# Side-chain substitutions in a minibinder against a Serratia marcescens SgcJ/EcaC family oxidoreductase

The binder covered a largely helical surface of its target, an SgcJ/EcaC family oxidoreductase from Serratia marcescens, where charged side chains lay among small polar and nonpolar ones. All structures and outcomes described here were computed, and none was measured.

Target sequence: MKINPALTLTSLFVIAPFSVSAANDCQQLQTKQVESLFEQWEASIRSGIAEKVVKNYTKDAILIPTLSNEVRDSNESRESYFTEFLKKNPSAKINYRKIETGCNFATDSGTYTFTLNNKEIVKARYTFTYKRIGDEWLISSHHSSMMPEDT

Starting binder, 91 residues: SDELLENVMYVQVNFVLRRRGIYLSVEQLDELVERFKGTEFGKYFKEKAMELIEENGGSPDMSEFEDLFEENYDETEEIVEEFLEELEEEQ

A model of the two together, with the target as the first chain:
Amino acid sequence: MKINPALTLTSLFVIAPFSVSAANDCQQLQTKQVESLFEQWEASIRSGIAEKVVKNYTKDAILIPTLSNEVRDSNESRESYFTEFLKKNPSAKINYRKIETGCNFATDSGTYTFTLNNKEIVKARYTFTYKRIGDEWLISSHHSSMMPEDT
Amino acid sequence: SDELLENVMYVQVNFVLRRRGIYLSVEQLDELVERFKGTEFGKYFKEKAMELIEENGGSPDMSEFEDLFEENYDETEEIVEEFLEELEEEQ
Repeated sequence: MKINPALTLTSLFVIAPFSVSAANDCQQLQTKQVESLFEQWEASIRSGIAEKVVKNYTKDAILIPTLSNEVRDSNESRESYFTEFLKKNPSAKINYRKIETGCNFATDSGTYTFTLNNKEIVKARYTFTYKRIGDEWLISSHHSSMMPEDT
Repeated sequence: SDELLENVMYVQVNFVLRRRGIYLSVEQLDELVERFKGTEFGKYFKEKAMELIEENGGSPDMSEFEDLFEENYDETEEIVEEFLEELEEEQ
């Protein structure tokens, strides 16, 4: 009884290192570049144009805003929030910041203070997450909550 | 970036409007900013803003932005005032 000598096909699955493609598709920002993403957002806030603020966000980004209970997960809902917020003539200053960067991803977390046109001070805690979309770096999530305690 | 530079043009105009306590609609603000960008002063300001951004690797010092806006307030205010007078005449 002869056993079939058939297949000496050594299935050499060479696991092609996907890392070669990742090197071409991977961008990691420096800390200073992530800081500039906040400055772009802050400039759009001071522009007074809600549509310009919304352009900083991915189309499916989530905004959990400081001054509203409603989660904003569409361009229209984010624009609605910023239309009202910008009437208060806001500016923002970072108080504490921790930035982390990775492949096509960055986070900027800390505390910031809004100054509103009537000199009202709103202190808040924030996280911005950024992801790369084509050649742009956009906000994929933004959580901002009021400080719960007087400081 | 081109978006930061564009927004800075709006910030300069708004710096004047807010200090003067003037409120414009989005449409009126867009028209004013286009007017500003078309003036010789607006072109000068745009070049200075672009230089500031590039000199700082895309992330200018906050104090340098504020200094830029303050230094150019008077000339920007003149353009804003001309626009406001035209707006009143249309009404």

The binder's first helix supplied most of the starting interface, running from the target's Gln40 and Lys55 past Ala43, Arg46 and Ser47 to Asn89. Its second helix met the target's Ile49, while its fourth helix and the preceding loop reached Ser36, Glu39 and Arg46. Each mutant carried substitutions in the binder and was compared with the reference, the best design up to that point.

## Tyr23Gln

The predicted grip of the Tyr23Gln mutant on the target tightened. In a binder loop, tyrosine had only grazed the target's Lys87, whereas glutamine lightly touched Asn89. The binder's Arg18 also gained a hydrogen bond to the backbone of target Arg46. A smaller, flexible amide may have let this polar edge settle better. The mutant became the reference.

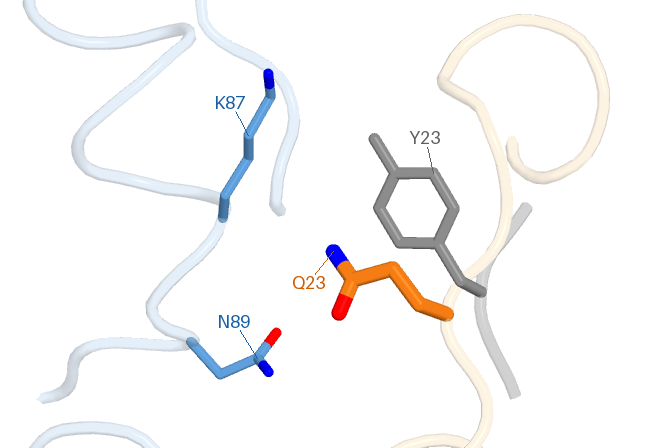
Tyr23Gln near target Lys87 and Asn89, with the old side chain in gray, the new in orange and target residues in blue. In every panel, a dashed line is a polar contact in that particular model; the description keeps to bonds found in a majority of the models.

## Asp61Pro

The Asp61Pro mutant was predicted to bind about as strongly as the reference. Proline replaced a loop carboxylate close to the target's like-charged Glu39 and packed against that residue. The binder's Met62 gained packing on target Arg46 but lost its backbone hydrogen bond to Glu39, and the salt bridges from binder Glu3 and Glu66 disappeared. Gains and losses apparently cancelled, and the reference stood.

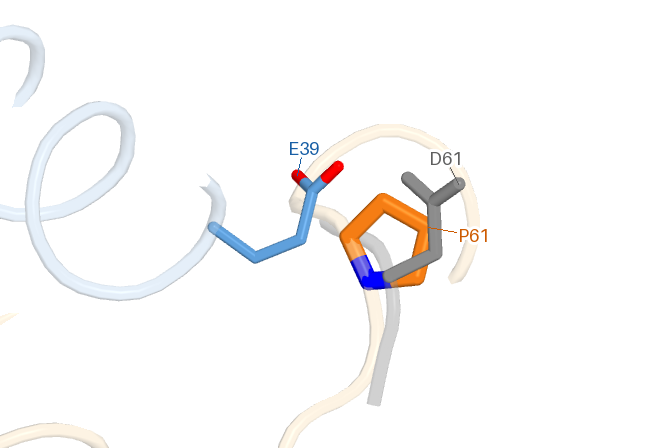
Asp61Pro beside target Glu39.

## Asn7Ser + Gln23Trp

With Asn7Ser + Gln23Trp, the binder's modelled hold was far weaker. Asn7, in the first helix, had rested on the target's Ala43 and Ser44, and Gln23 had brushed Asn89. The mutant had no reliable placement and was dropped. Serine may have left a gap, or tryptophan may have crowded the loop.

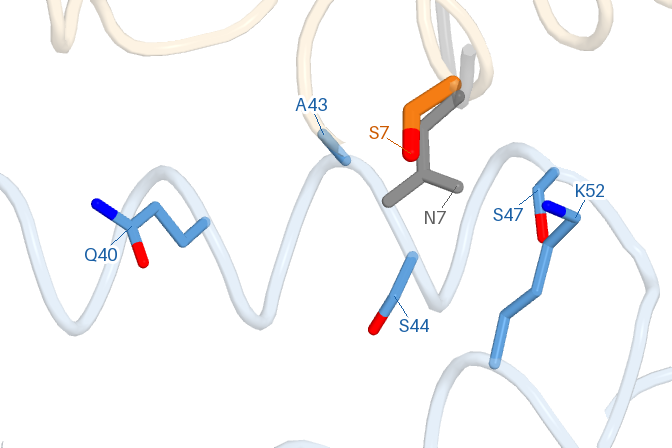
Asn7Ser laid onto the earlier design's pose, with target Ala43, Ser44 and their neighbours.

## Arg18Val + Pro60Ser

Arg18Val + Pro60Ser ranked far below the reference in predicted binding, with no convincing bound arrangement. The binder's Arg18 had hydrogen-bonded to the target's Asn89 and Arg46 backbone, which short, nonpolar valine could not do. Pro60 had scarcely met target Glu39 but may have stiffened its loop. Neither substitution was isolated, and neither was kept.

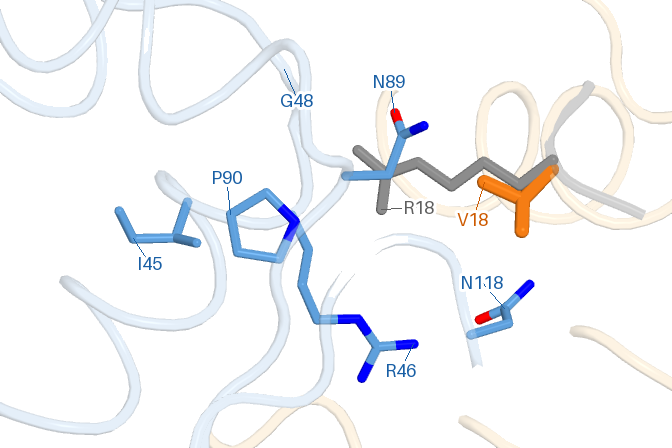
Arg18Val laid onto the earlier design's pose, near target Arg46, Asn89 and Asn118.

## Val11Phe + Leu29His

In a word, the prediction for Val11Phe + Leu29His was worse, and by a wide margin. The binder's Val11 had packed on target Arg46, and Leu29, in the second helix, on Ile49. The rejected mutant could not be positioned with confidence. A bulky ring at the first site or a more polar side chain at the second could have spoiled the fit.

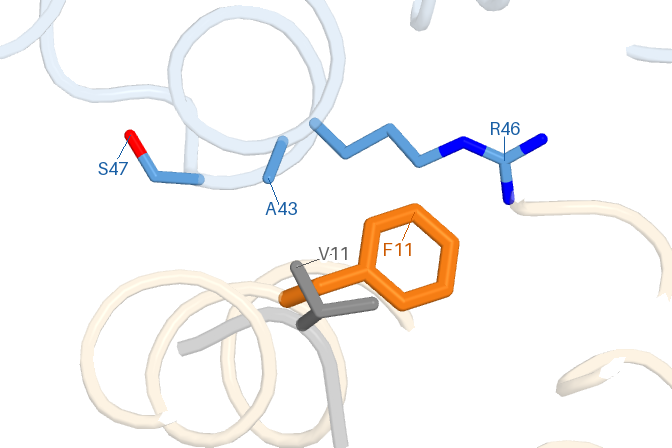
Val11Phe against target Ala43, Arg46 and Ser47.

## Glu6Trp + Ser59Ala + Glu66Lys

The computed grip of Glu6Trp + Ser59Ala + Glu66Lys loosened greatly, and no dependable complex emerged. The binder's Glu6 had lain at the edge of target Lys52, Ser59 against Ser36, and Glu66 in a salt bridge with Arg46. Removing acids near these basic residues, and putting a positive charge in place of one, plausibly made the surfaces less compatible. The reference was retained.

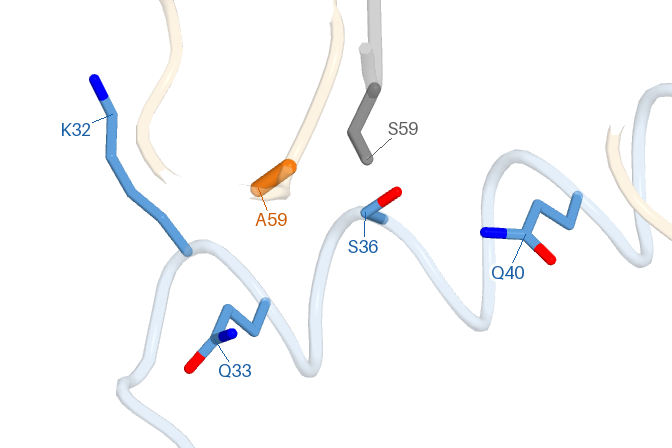
Ser59Ala near target Lys32, Gln33, Ser36 and Gln40.

## Ser63Glu

Ser63Glu was expected to bind about as well as the reference and was not adopted. Neither side chain at this fourth-helix position made a lasting target contact. The binder's Asp61 no longer sat close to target Glu39, but Met62 lost its backbone hydrogen bond there, perhaps an even exchange.

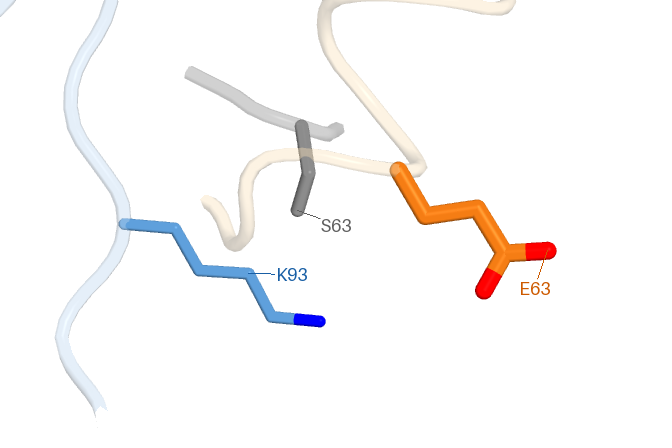
Ser63Glu shown with target Lys93.

## Asn7Phe + Tyr10Val

In the Asn7Phe + Tyr10Val mutant, the predicted hold was much weaker and the placement uncertain. The binder's Tyr10 had spread across the target's Ser47, Ile49 and Lys52, a span too broad for valine. Phenylalanine meanwhile added bulk where Asn7 had fitted against Ala43 and Ser44. Either could have disturbed the first helix, and both were discarded.

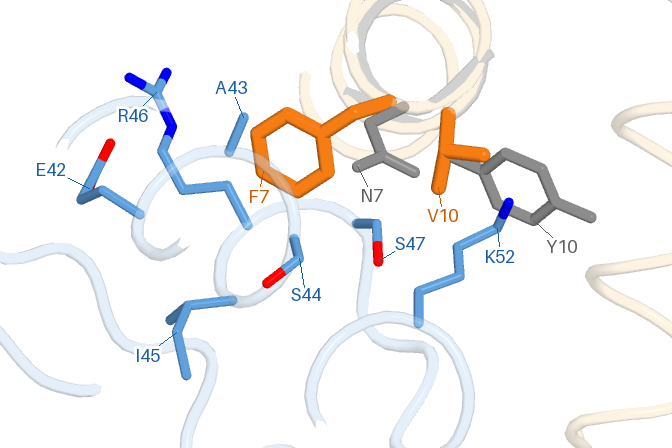
Asn7Phe + Tyr10Val laid onto the earlier design's pose, near target Ala43, Ser44, Ser47 and Lys52.

## Glu3Arg + Ser59Met

With Glu3Arg + Ser59Met, the binder ranked above the reference in predicted binding. Arg3 gave up glutamate's salt bridge to target Lys55, but packed on that lysine and hydrogen-bonded to the target's Asn56. In the loop, Met59 extended serine's contact with target Ser36 to Gln33.

The binder's Arg18 gained packing on target Arg46 and a backbone hydrogen bond with Asn118, and Gln23 bonded to Asn89, although Met62 lost its backbone bond to Glu39. The longer side chains may have outweighed the lost charge pair by reaching more surface, but their contributions were not separated. This mutant became the reference.

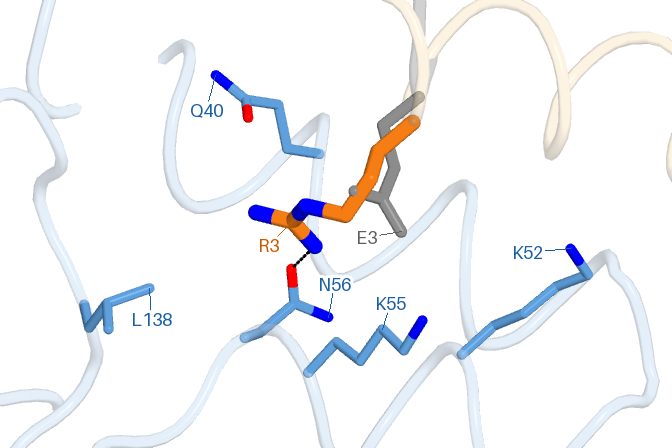
Glu3Arg near target Lys52, Lys55 and Asn56.

## Tyr10Glu + Val11Glu + Leu29Ala

The predicted verdict on Tyr10Glu + Val11Glu + Leu29Ala was far worse, with no trustworthy binding geometry. Carboxylates replaced the binder side chains covering target Ala43, Arg46, Ser47, Ile49 and Lys52, while alanine shortened a marginal contact with Ser47 and Ile49. Despite the nearby positive charges, this patch probably needed packing more than it needed acids. The mutant was set aside.

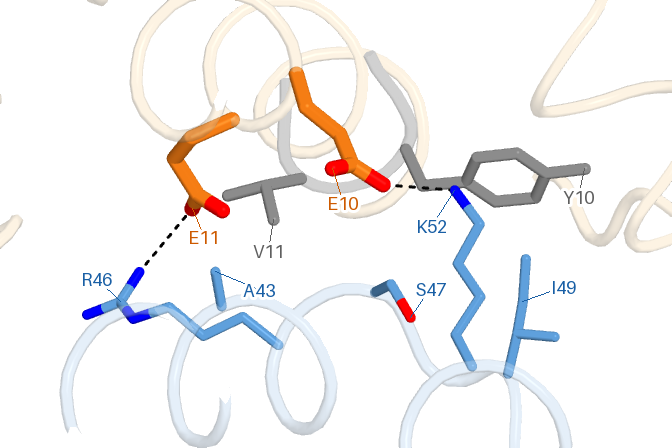
Tyr10Glu + Val11Glu facing target Ala43, Arg46, Ser47, Ile49 and Lys52.

## Arg18Lys + Leu29Trp

The modelled grip of Arg18Lys + Leu29Trp loosened. Lysine kept arginine's contacts with target Asn89 but lost those with Arg46 and Asn118. Tryptophan packed on the target's Gly48 and Ile49, more fully than leucine had. Despite added packing elsewhere, the binder's Asn14 lost its hydrogen bond to the target's Ser47 backbone, and Gln23 its bond to Asn89. The extra packing apparently failed to repay the lost polar network, and the reference stayed.

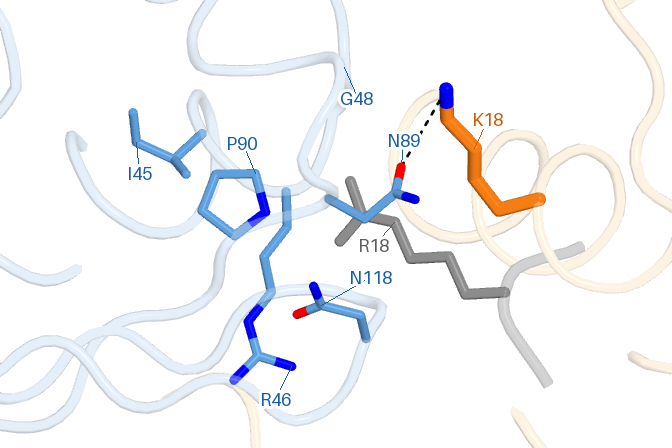
Arg18Lys near target Arg46, Asn89 and Asn118.

## Phe69Lys

Phe69Lys was predicted to bind far less strongly than the reference, lacked a credible placement and was rejected. The binder's Phe69, in the fourth helix, had only skimmed target Arg46, too little contact to explain the loss. The ring may have supported the binder's own fold, or lysine may have been repelled by the arginine.

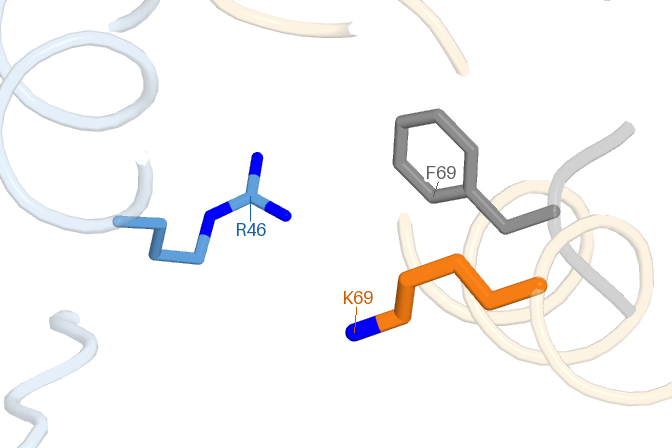
Phe69Lys beside target Arg46.

## Val11Leu + Phe15Met

With Val11Leu + Phe15Met, the computed hold was far weaker. Leucine still packed on the target's Ala43 and Arg46, while methionine lost Phe15's faint contact with Arg46. The binder's Arg18 lost packing on Arg46 and its bond with Asn118, and Gln23 released Asn89, although Met59 and binder Asn56 gained contacts. These shifts did not fully explain so large a drop, and the mutant was not kept.

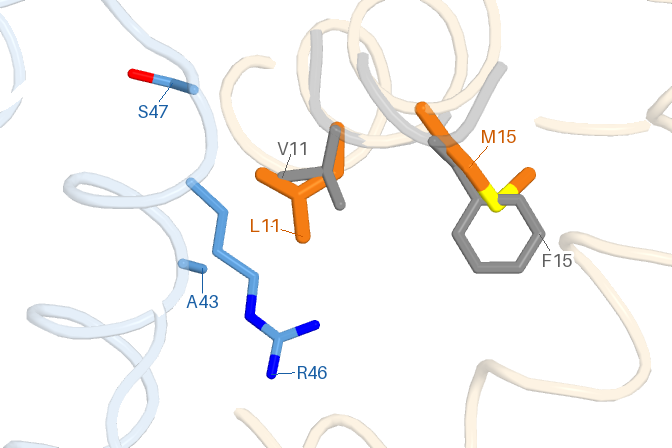
Val11Leu + Phe15Met near target Ala43, Arg46 and Ser47.

## Gln23Leu + Leu29Phe + Glu66Trp

Gln23Leu + Leu29Phe + Glu66Trp fell far below the reference in predicted binding, and its position on the target was unresolved. The new side chains could reproduce neither Gln23's hydrogen bond to target Asn89 nor Glu66's salt bridge to Arg46, and phenylalanine added bulk near Ser47 and Ile49. The cause could not be assigned to one site, and all were dropped.

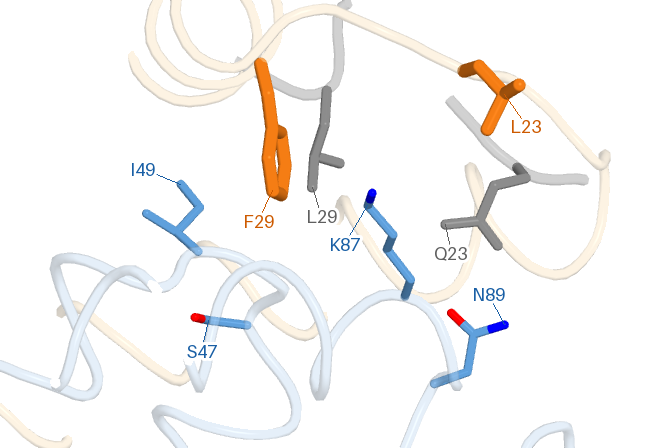
Gln23Leu + Leu29Phe with target Ser47, Ile49, Lys87 and Asn89.

## Asp61Leu

In a word, Asp61Leu was predicted to be neutral. Aspartate had no persistent target contact in this reference, whereas leucine packed on Glu35 and Glu39, and binder Met59 reached target Leu37. The loss of Glu66's salt bridge to target Arg46 and of Arg18's bond with Asn118 may have offset this. The reference was unchanged.

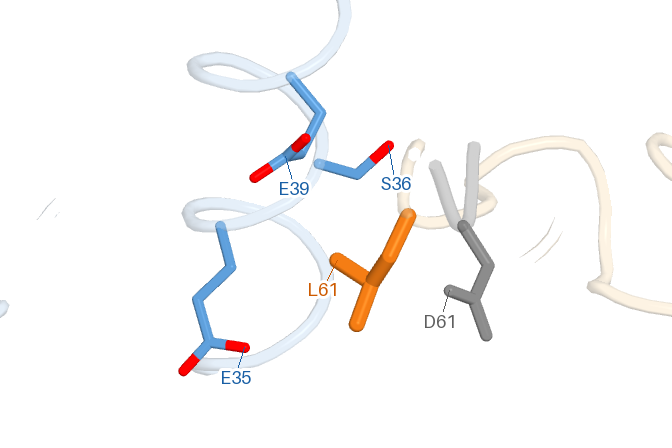
Asp61Leu near target Glu35, Ser36 and Glu39.

## Tyr10Lys + Val11Ile

The predicted grip of Tyr10Lys + Val11Ile slackened sharply, leaving no well-defined complex. Lysine replaced the ring lying on target Ser47, Ile49 and Lys52 with a charge like that of Lys52. Isoleucine enlarged the side chain against Ala43 and Arg46. Lost aromatic packing or crowding could have been responsible, and the pair was discarded.

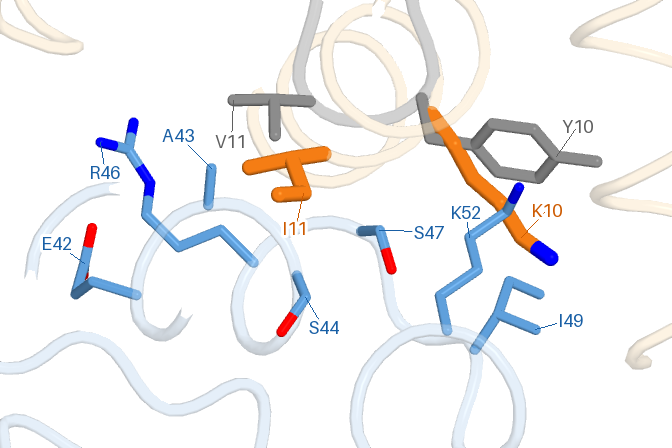
Tyr10Lys + Val11Ile laid onto the earlier design's pose, near target Ala43, Arg46, Ile49 and Lys52.

## Ser25Glu + Val26Pro + Asp61Pro

The Ser25Glu + Val26Pro + Asp61Pro mutant was predicted to bind more strongly than the reference, and replaced it. Loop position 25 made no stable target contact before or after. Pro26 touched target Ile49 more lightly than valine had, and Pro61 packed on Glu39. The binder's Met59 shifted its packing from target Ser36 to Glu39 and Gln40, and binder Asn56 hydrogen-bonded to Ser36. Arg18 lost packing on target Arg46 and its bond with Asn118.

The prolines may have steadied the start of the second helix and the loop before the fourth. Since Asp61Pro alone had been neutral in an earlier reference, the gain could be credited only to the combination.

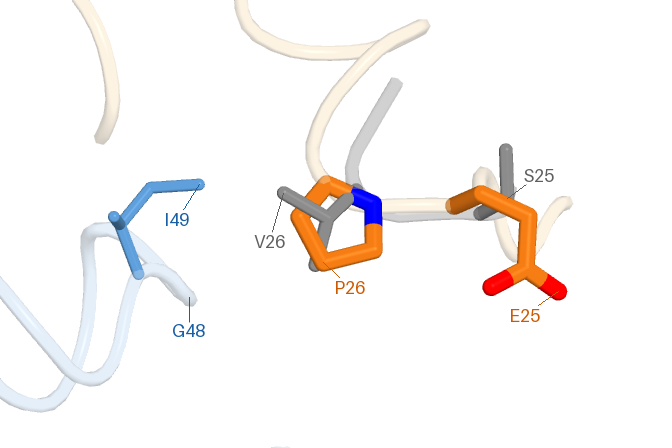
Ser25Glu + Val26Pro near target Gly48 and Ile49.

## The resulting design and what the target favored

The best design overall carried Glu3Arg + Tyr23Gln + Ser25Glu + Val26Pro + Ser59Met + Asp61Pro. Its interface was modelled with confidence, and its predicted binding was far better than that of the start.

Final binder: SDRLLENVMYVQVNFVLRRRGIQLEPEQLDELVERFKGTEFGKYFKEKAMELIEENGGMPPMSEFEDLFEENYDETEEIVEEFLEELEEEQ

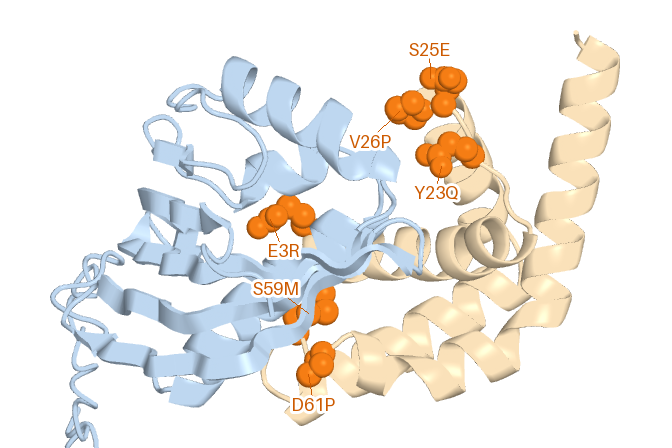
The final complex, with the target in pale blue, the binder in pale orange and side chains differing from the start as orange spheres.

The predictions favored preserving the centre of the binder's first helix: aromatic Tyr10 across target Ser47, Ile49 and Lys52, compact Val11 against Arg46, and Asn14 bonding to the backbone of Arg46 and Ser47. Every mutant altered at binder position 7, 10 or 11 fared far worse, though each carried other substitutions too.

Around that centre, they favored polar side chains with reach: binder Arg3 toward target Lys55 and Asn56, Glu6 paired with Lys52, and Arg18 and Gln23 at Asn89. Uncharged packing suited the rest, with binder Leu4 on target Gln40, Leu29 on Ile49, and Met59, Pro61 and Met62 along the helix from Ser36 to Arg46. Binder positions 61 and 63 tolerated the substitutions tried, and Glu66's salt bridge could lapse without a net penalty.

The predictions argued against charges or added bulk in the central packing patch, against shortening Arg18, and against lysine in place of Phe69, even though that ring had hardly met the target.